The target was a phosphoglycerate mutase from Sphingomonadaceae, or possibly one domain of it.

Target sequence: MATTLLLICIAATASSREGGFPGNGEPLDAAGAREAAGVSLPNRFRGDVHRGPSRAAAETATAMGLLAQEEIALSDLSHGRWTGRSFAEIEAAEPGAMTRWLSDPSKGVPGGETLEQARLRVGAWMDRITARNDAVCAITHPMIVRAALAHALDMPLRSTLSIDVAPLSRTVLSFNRTWRLQSLGLAGESAGS

Starting binder, a 63-residue minibinder: MKEIIELLKIQSEGQNVPDDLTEEAIRKIAIHLLPVLLTGNREPIRKLRFRFNPETKKYEIVD

The site included hydrophobic target residues such as F21, F87, M98, W101, L102, M143 and L161, along with charged E91, R146 and D164. All structures and outcomes were computed, and none was tested experimentally. Each variant was compared with the baseline, the best design up to that point.

## Variant 1

R27E/P35H/L37F/T39D altered binder helix 2, where the original residues touched target P95/G96/T99, F87, L102/R146/L161 and S16, respectively. The combination was predicted to reduce affinity and was dropped. The last three positions kept their partners, but E27 lay near target E91, so charge repulsion may have contributed.

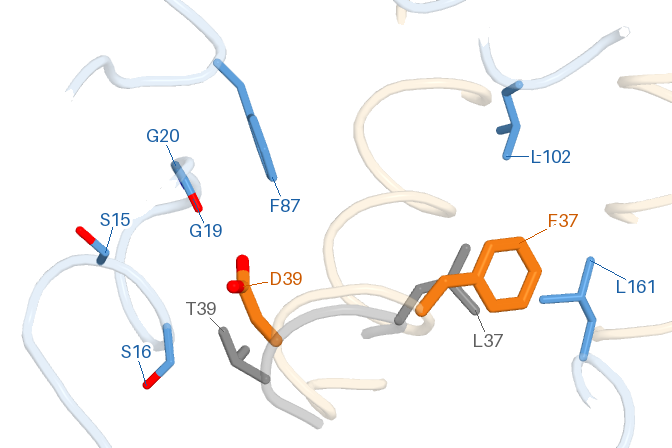
L37F and T39D near target S16, L102 and L161, with old side chains gray, new ones orange and target residues blue. Throughout, dashed lines are the polar contacts of just the one model drawn; the text counts only contacts that most of the models share.

## Variant 2

Q11Y/V36L replaced a helix 1 glutamine that hydrogen-bonded to the backbone of target L161 and a helix 2 valine that grazed target R146. Estimated affinity fell below the baseline's. Y11 kept the bond and added target S162, while L36 remained peripheral. These contacts did not explain the decline.

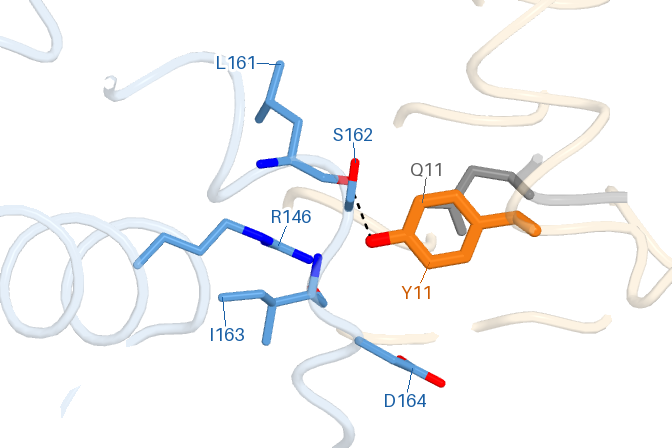
Q11Y beside target L161, S162 and D164.

## Variant 3

L7V shortened a helix 1 side chain resting on target L161. Modelled binding weakened. V7 met target S103 instead, and binder R27 lost its contacts, suggesting that the binder had shifted.

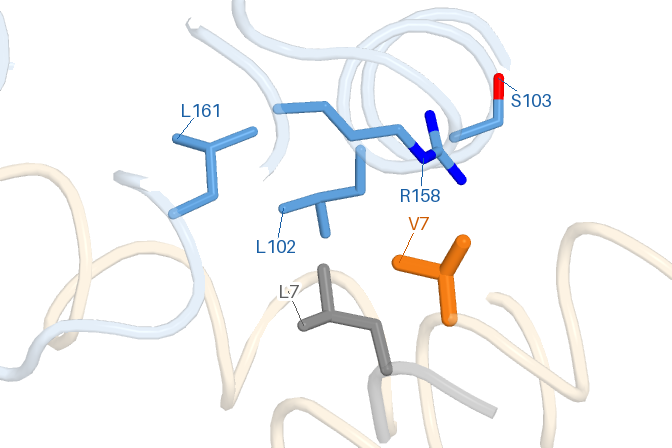
L7V with target L102, S103 and L161.

## Variant 4

I31L reshaped a helix 2 side chain lying against target E91. It was expected to leave binding about the same and was not retained. L31 also reached target F87, but the similarly sized leucine apparently offered little advantage.

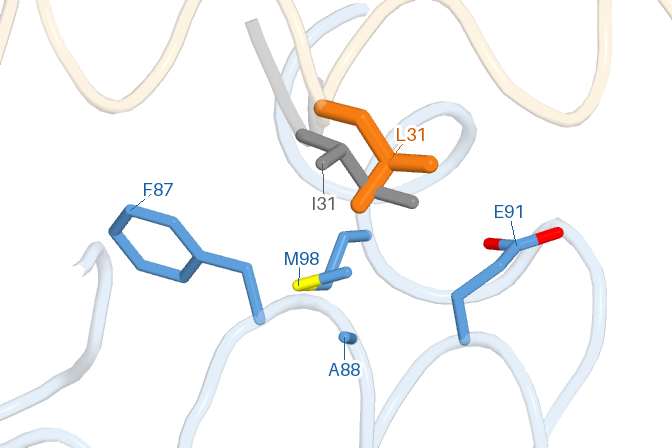
I31L near target F87, E91 and M98.

## Variant 5

L37D/L38M changed neighboring helix 2 leucines. L37 touched target L102 and L161 and made a backbone hydrogen bond to R146, while L38 contacted target F21, F87 and M143. The variant was predicted to be a far weaker binder and could not be placed reliably. The cost of burying a charged aspartate was a plausible cause, although M38 was never tested alone.

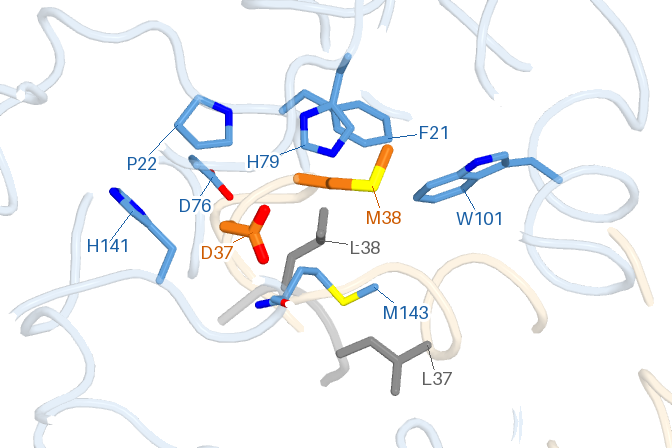
L37D/L38M laid onto the earlier pose, near target F21, W101 and M143.

## Variant 6

P35Y/V36W put aromatics in helix 2, where P35 touched target F87 and V36 skimmed target R146. The pair was predicted to lower affinity. Y35 met target S16 and R17, and W36 met L161 and D164, both forming hydrogen bonds. Binder R27 and K28 lost contacts, so the added bulk may have displaced the helix.

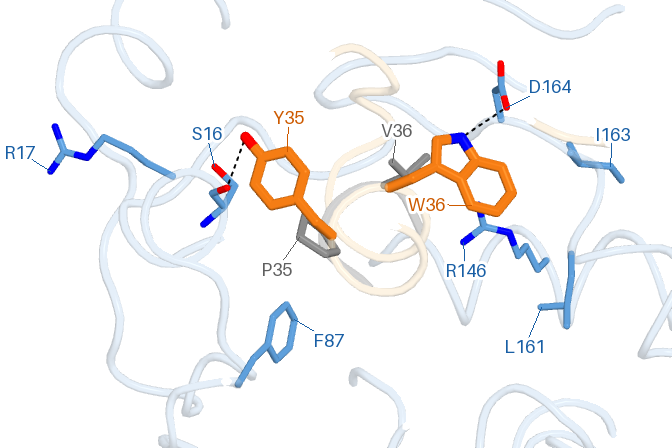
P35Y/V36W with target S16, R17, L161 and D164.

## Variant 7

L34F/P35Y changed the helix 2 leucine surrounded by target F21, F87, M98, W101 and L102, plus the proline against F87. Estimated affinity rose, and this became the baseline. F34 kept those partners and reached target W82, Y35 touched target G19 and F87, and binder L37 gained target M143. The phenyl ring may have filled the aromatic pocket better, but neither change was isolated.

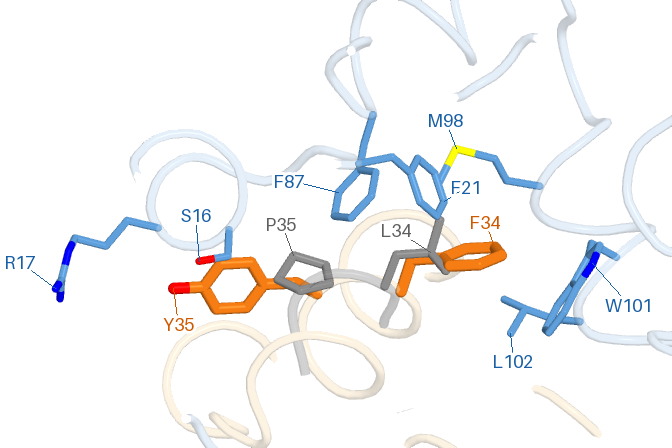
L34F/P35Y among target F21, F87, M98 and W101.

## Variant 8

L7E/L8S replaced helix 1 leucines that had no stable target contact in the new baseline. Computed binding held steady, and the baseline stood. Neither polar replacement engaged the target, which probably explained the tolerance.

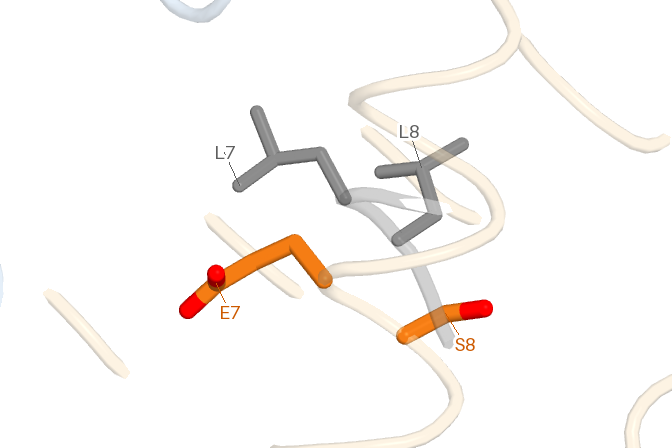
L7E/L8S, with the old binder laid onto the new pose and no target residue close enough to draw.

## Variant 9

L38D/R42Q removed a leucine against target F21 and F87 and a helix 3 arginine salt-bridged to target D164. The changes were expected to weaken binding. D38 touched target P142 and paired with R146, while Q42 only brushed D164. The new salt bridge apparently could not replace the lost hydrophobic packing and original charge pair.

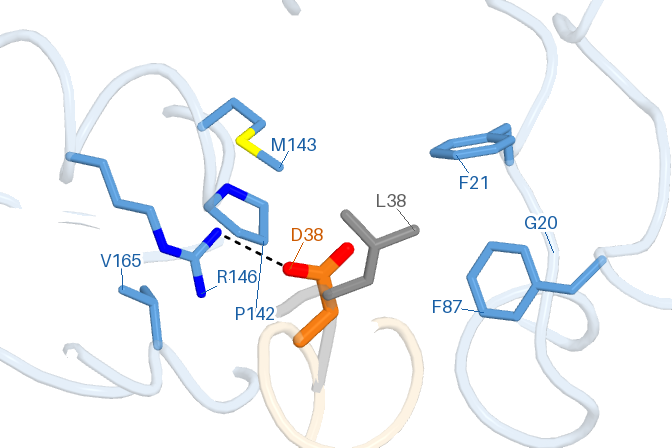
L38D near target F21, F87, P142 and R146.

## Variant 10

L8M/R27A/F34N/R42Q changed noncontacting L8, pocket-filling F34, and the arginines paired with target E91 and D164. The variant was modelled as a weaker binder than the baseline. M8 stayed clear, and both salt bridges disappeared, although Q42 hydrogen-bonded to D164. Small, polar N34 retained only target F87 and L102, so an underfilled pocket probably contributed.

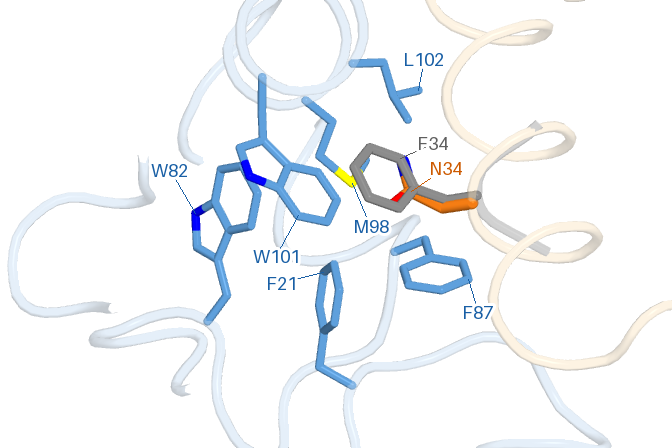
F34N amid target F21, W82, F87, W101 and L102.

## Variant 11

L7F/R27S replaced noncontacting L7 and the arginine that touched target P95 and G96 and paired with E91. The changes were predicted to preserve affinity and were not kept. F7 reached target L102 and L161, and S27 hydrogen-bonded to E91. Either the salt bridge mattered little or the new contacts offset its loss.

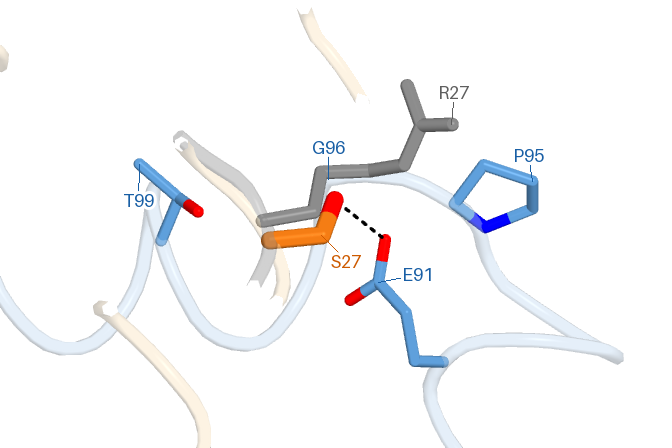
R27S beside target E91, P95 and G96.

## Variant 12

I4W/A30H enlarged helix 1 residue I4, which grazed target T99 and S103, and helix 2 residue A30, which sat against target M98 and T99. Estimated affinity was far below the baseline's. W4 lay against T99 and S103, and H30 hydrogen-bonded to T99 but lost M98. Binder F34 lost target W82, suggesting that the larger side chains wedged the surfaces apart.

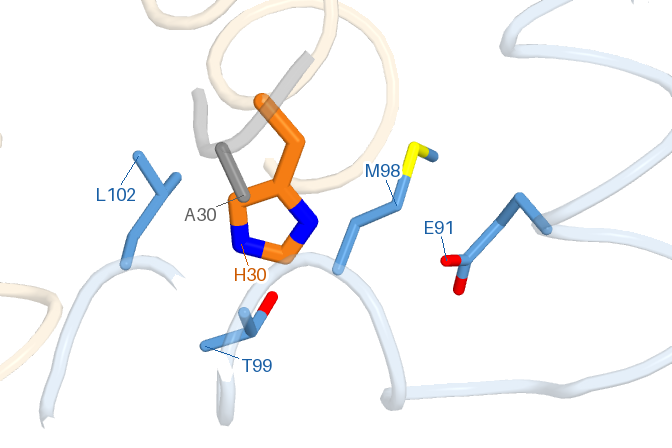
A30H with target M98, T99 and L102.

## Variant 13

Q11K added a positive charge in helix 1, where glutamine now made only glancing contact with target L161. Predicted binding improved, and K11 entered the baseline. It hydrogen-bonded to the backbone of target L161 and S162 and formed a salt bridge with D164. These interactions apparently outweighed repulsion from nearby target R146.

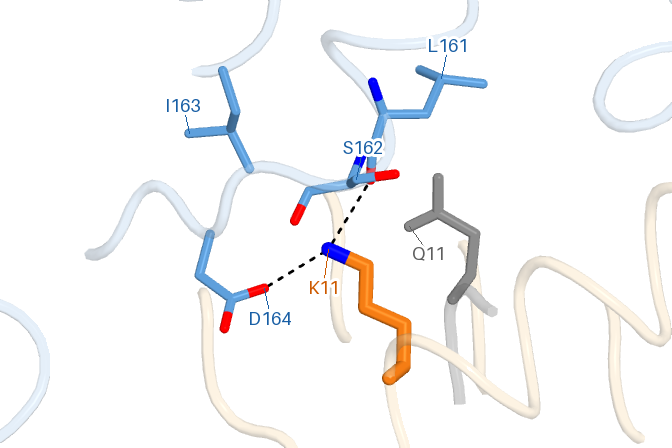
Q11K near target L161, S162 and D164, with the old binder laid onto the new pose.

## Variant 14

F34L/Y35K restored leucine in the pocket and replaced the tyrosine touching target G19. Binding was expected to stay about the same, so F34 and Y35 remained. L34 lost target F21 and W82, while K35 touched target G19 and F87. Phenylalanine thus appeared nonessential, although K35 may have compensated.

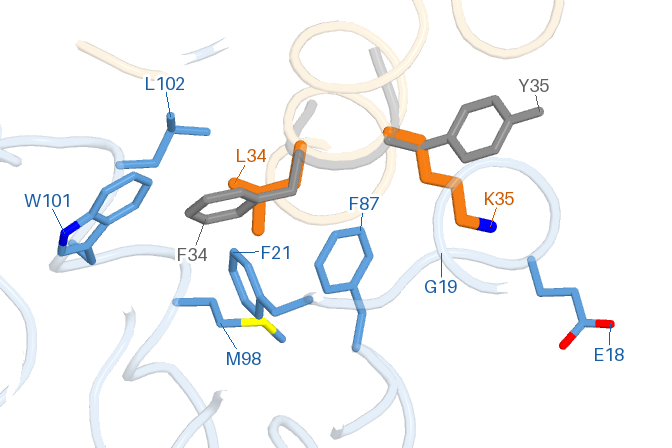
F34L/Y35K with target G19, F21, F87 and W101.

## Variant 15

Q15K changed a binder loop residue with no lasting target contact. Predicted binding was comparable to the baseline's, and the change was dropped. K15 also stayed clear, presumably leaving its charge without a partner.

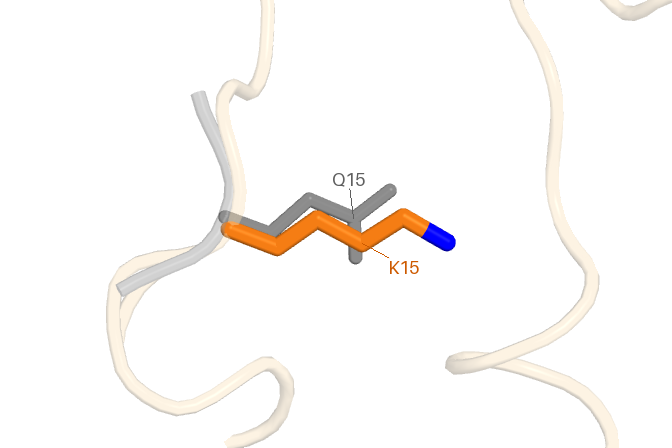
Q15K, with no target residue close enough to draw.

## Variant 16

L21F/T22S/I31L/T56E changed three noncontacting binder loop residues and I31, which touched target F87 and E91. The set was predicted to enhance affinity and was retained. L31 added target M98, while the loop residues stayed off the interface. Because I31L alone had been neutral in an earlier baseline, the source of the gain remained unclear.

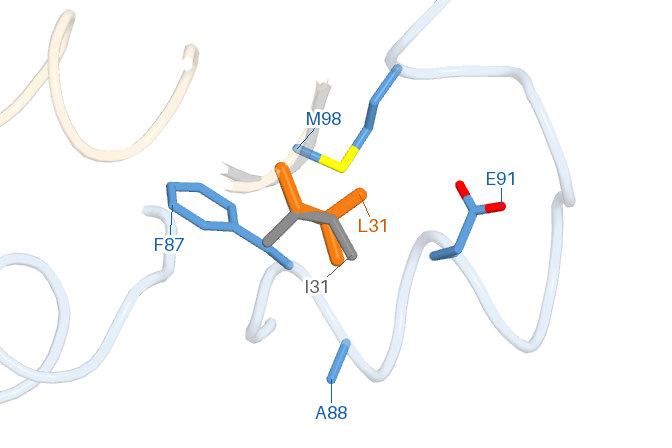
I31L beside target F87, E91 and M98.

## Design and target preferences

Variant 16 was the best overall, carrying Q11K/L21F/T22S/I31L/L34F/P35Y/T56E, and its predicted binding far exceeded that of the starting design.

Final binder: MKEIIELLKIKSEGQNVPDDFSEEAIRKIALHLFYVLLTGNREPIRKLRFRFNPEEKKYEIVD

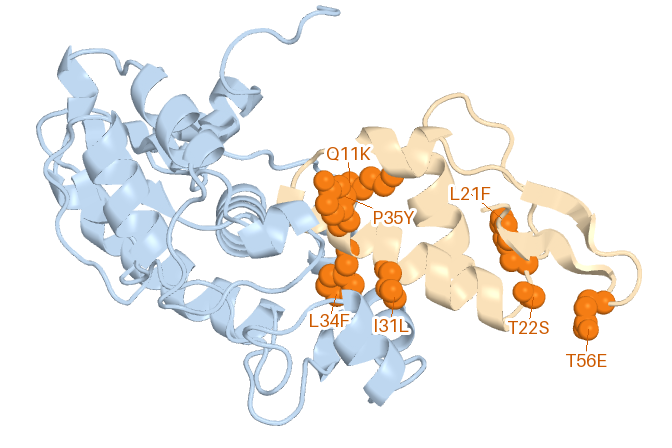
The final complex, with the target pale blue, the binder pale orange and side chains differing from the start as orange spheres.

The predictions favored a hydrophobic face on binder helix 2: phenylalanine or leucine at 34 in the pocket lined by target F87, M98, W101 and L102, leucines at 37 and 38 near target M143, and leucine or isoleucine at 31. They also favored positive side chains near target D164. Lysine at binder position 11 was the only single change to give a gain, and both variants lacking R42 fared worse. Binder positions 27 and 35 appeared more flexible.

Substitutions to avoid, all inferred from combined changes, were aspartate at binder position 37 or 38, asparagine at 34, glutamate at 27 near target E91, and added bulk at 4, 30 or 36. Extra hydrogen bonds did not rescue predicted binding when the hydrophobic fit was disturbed.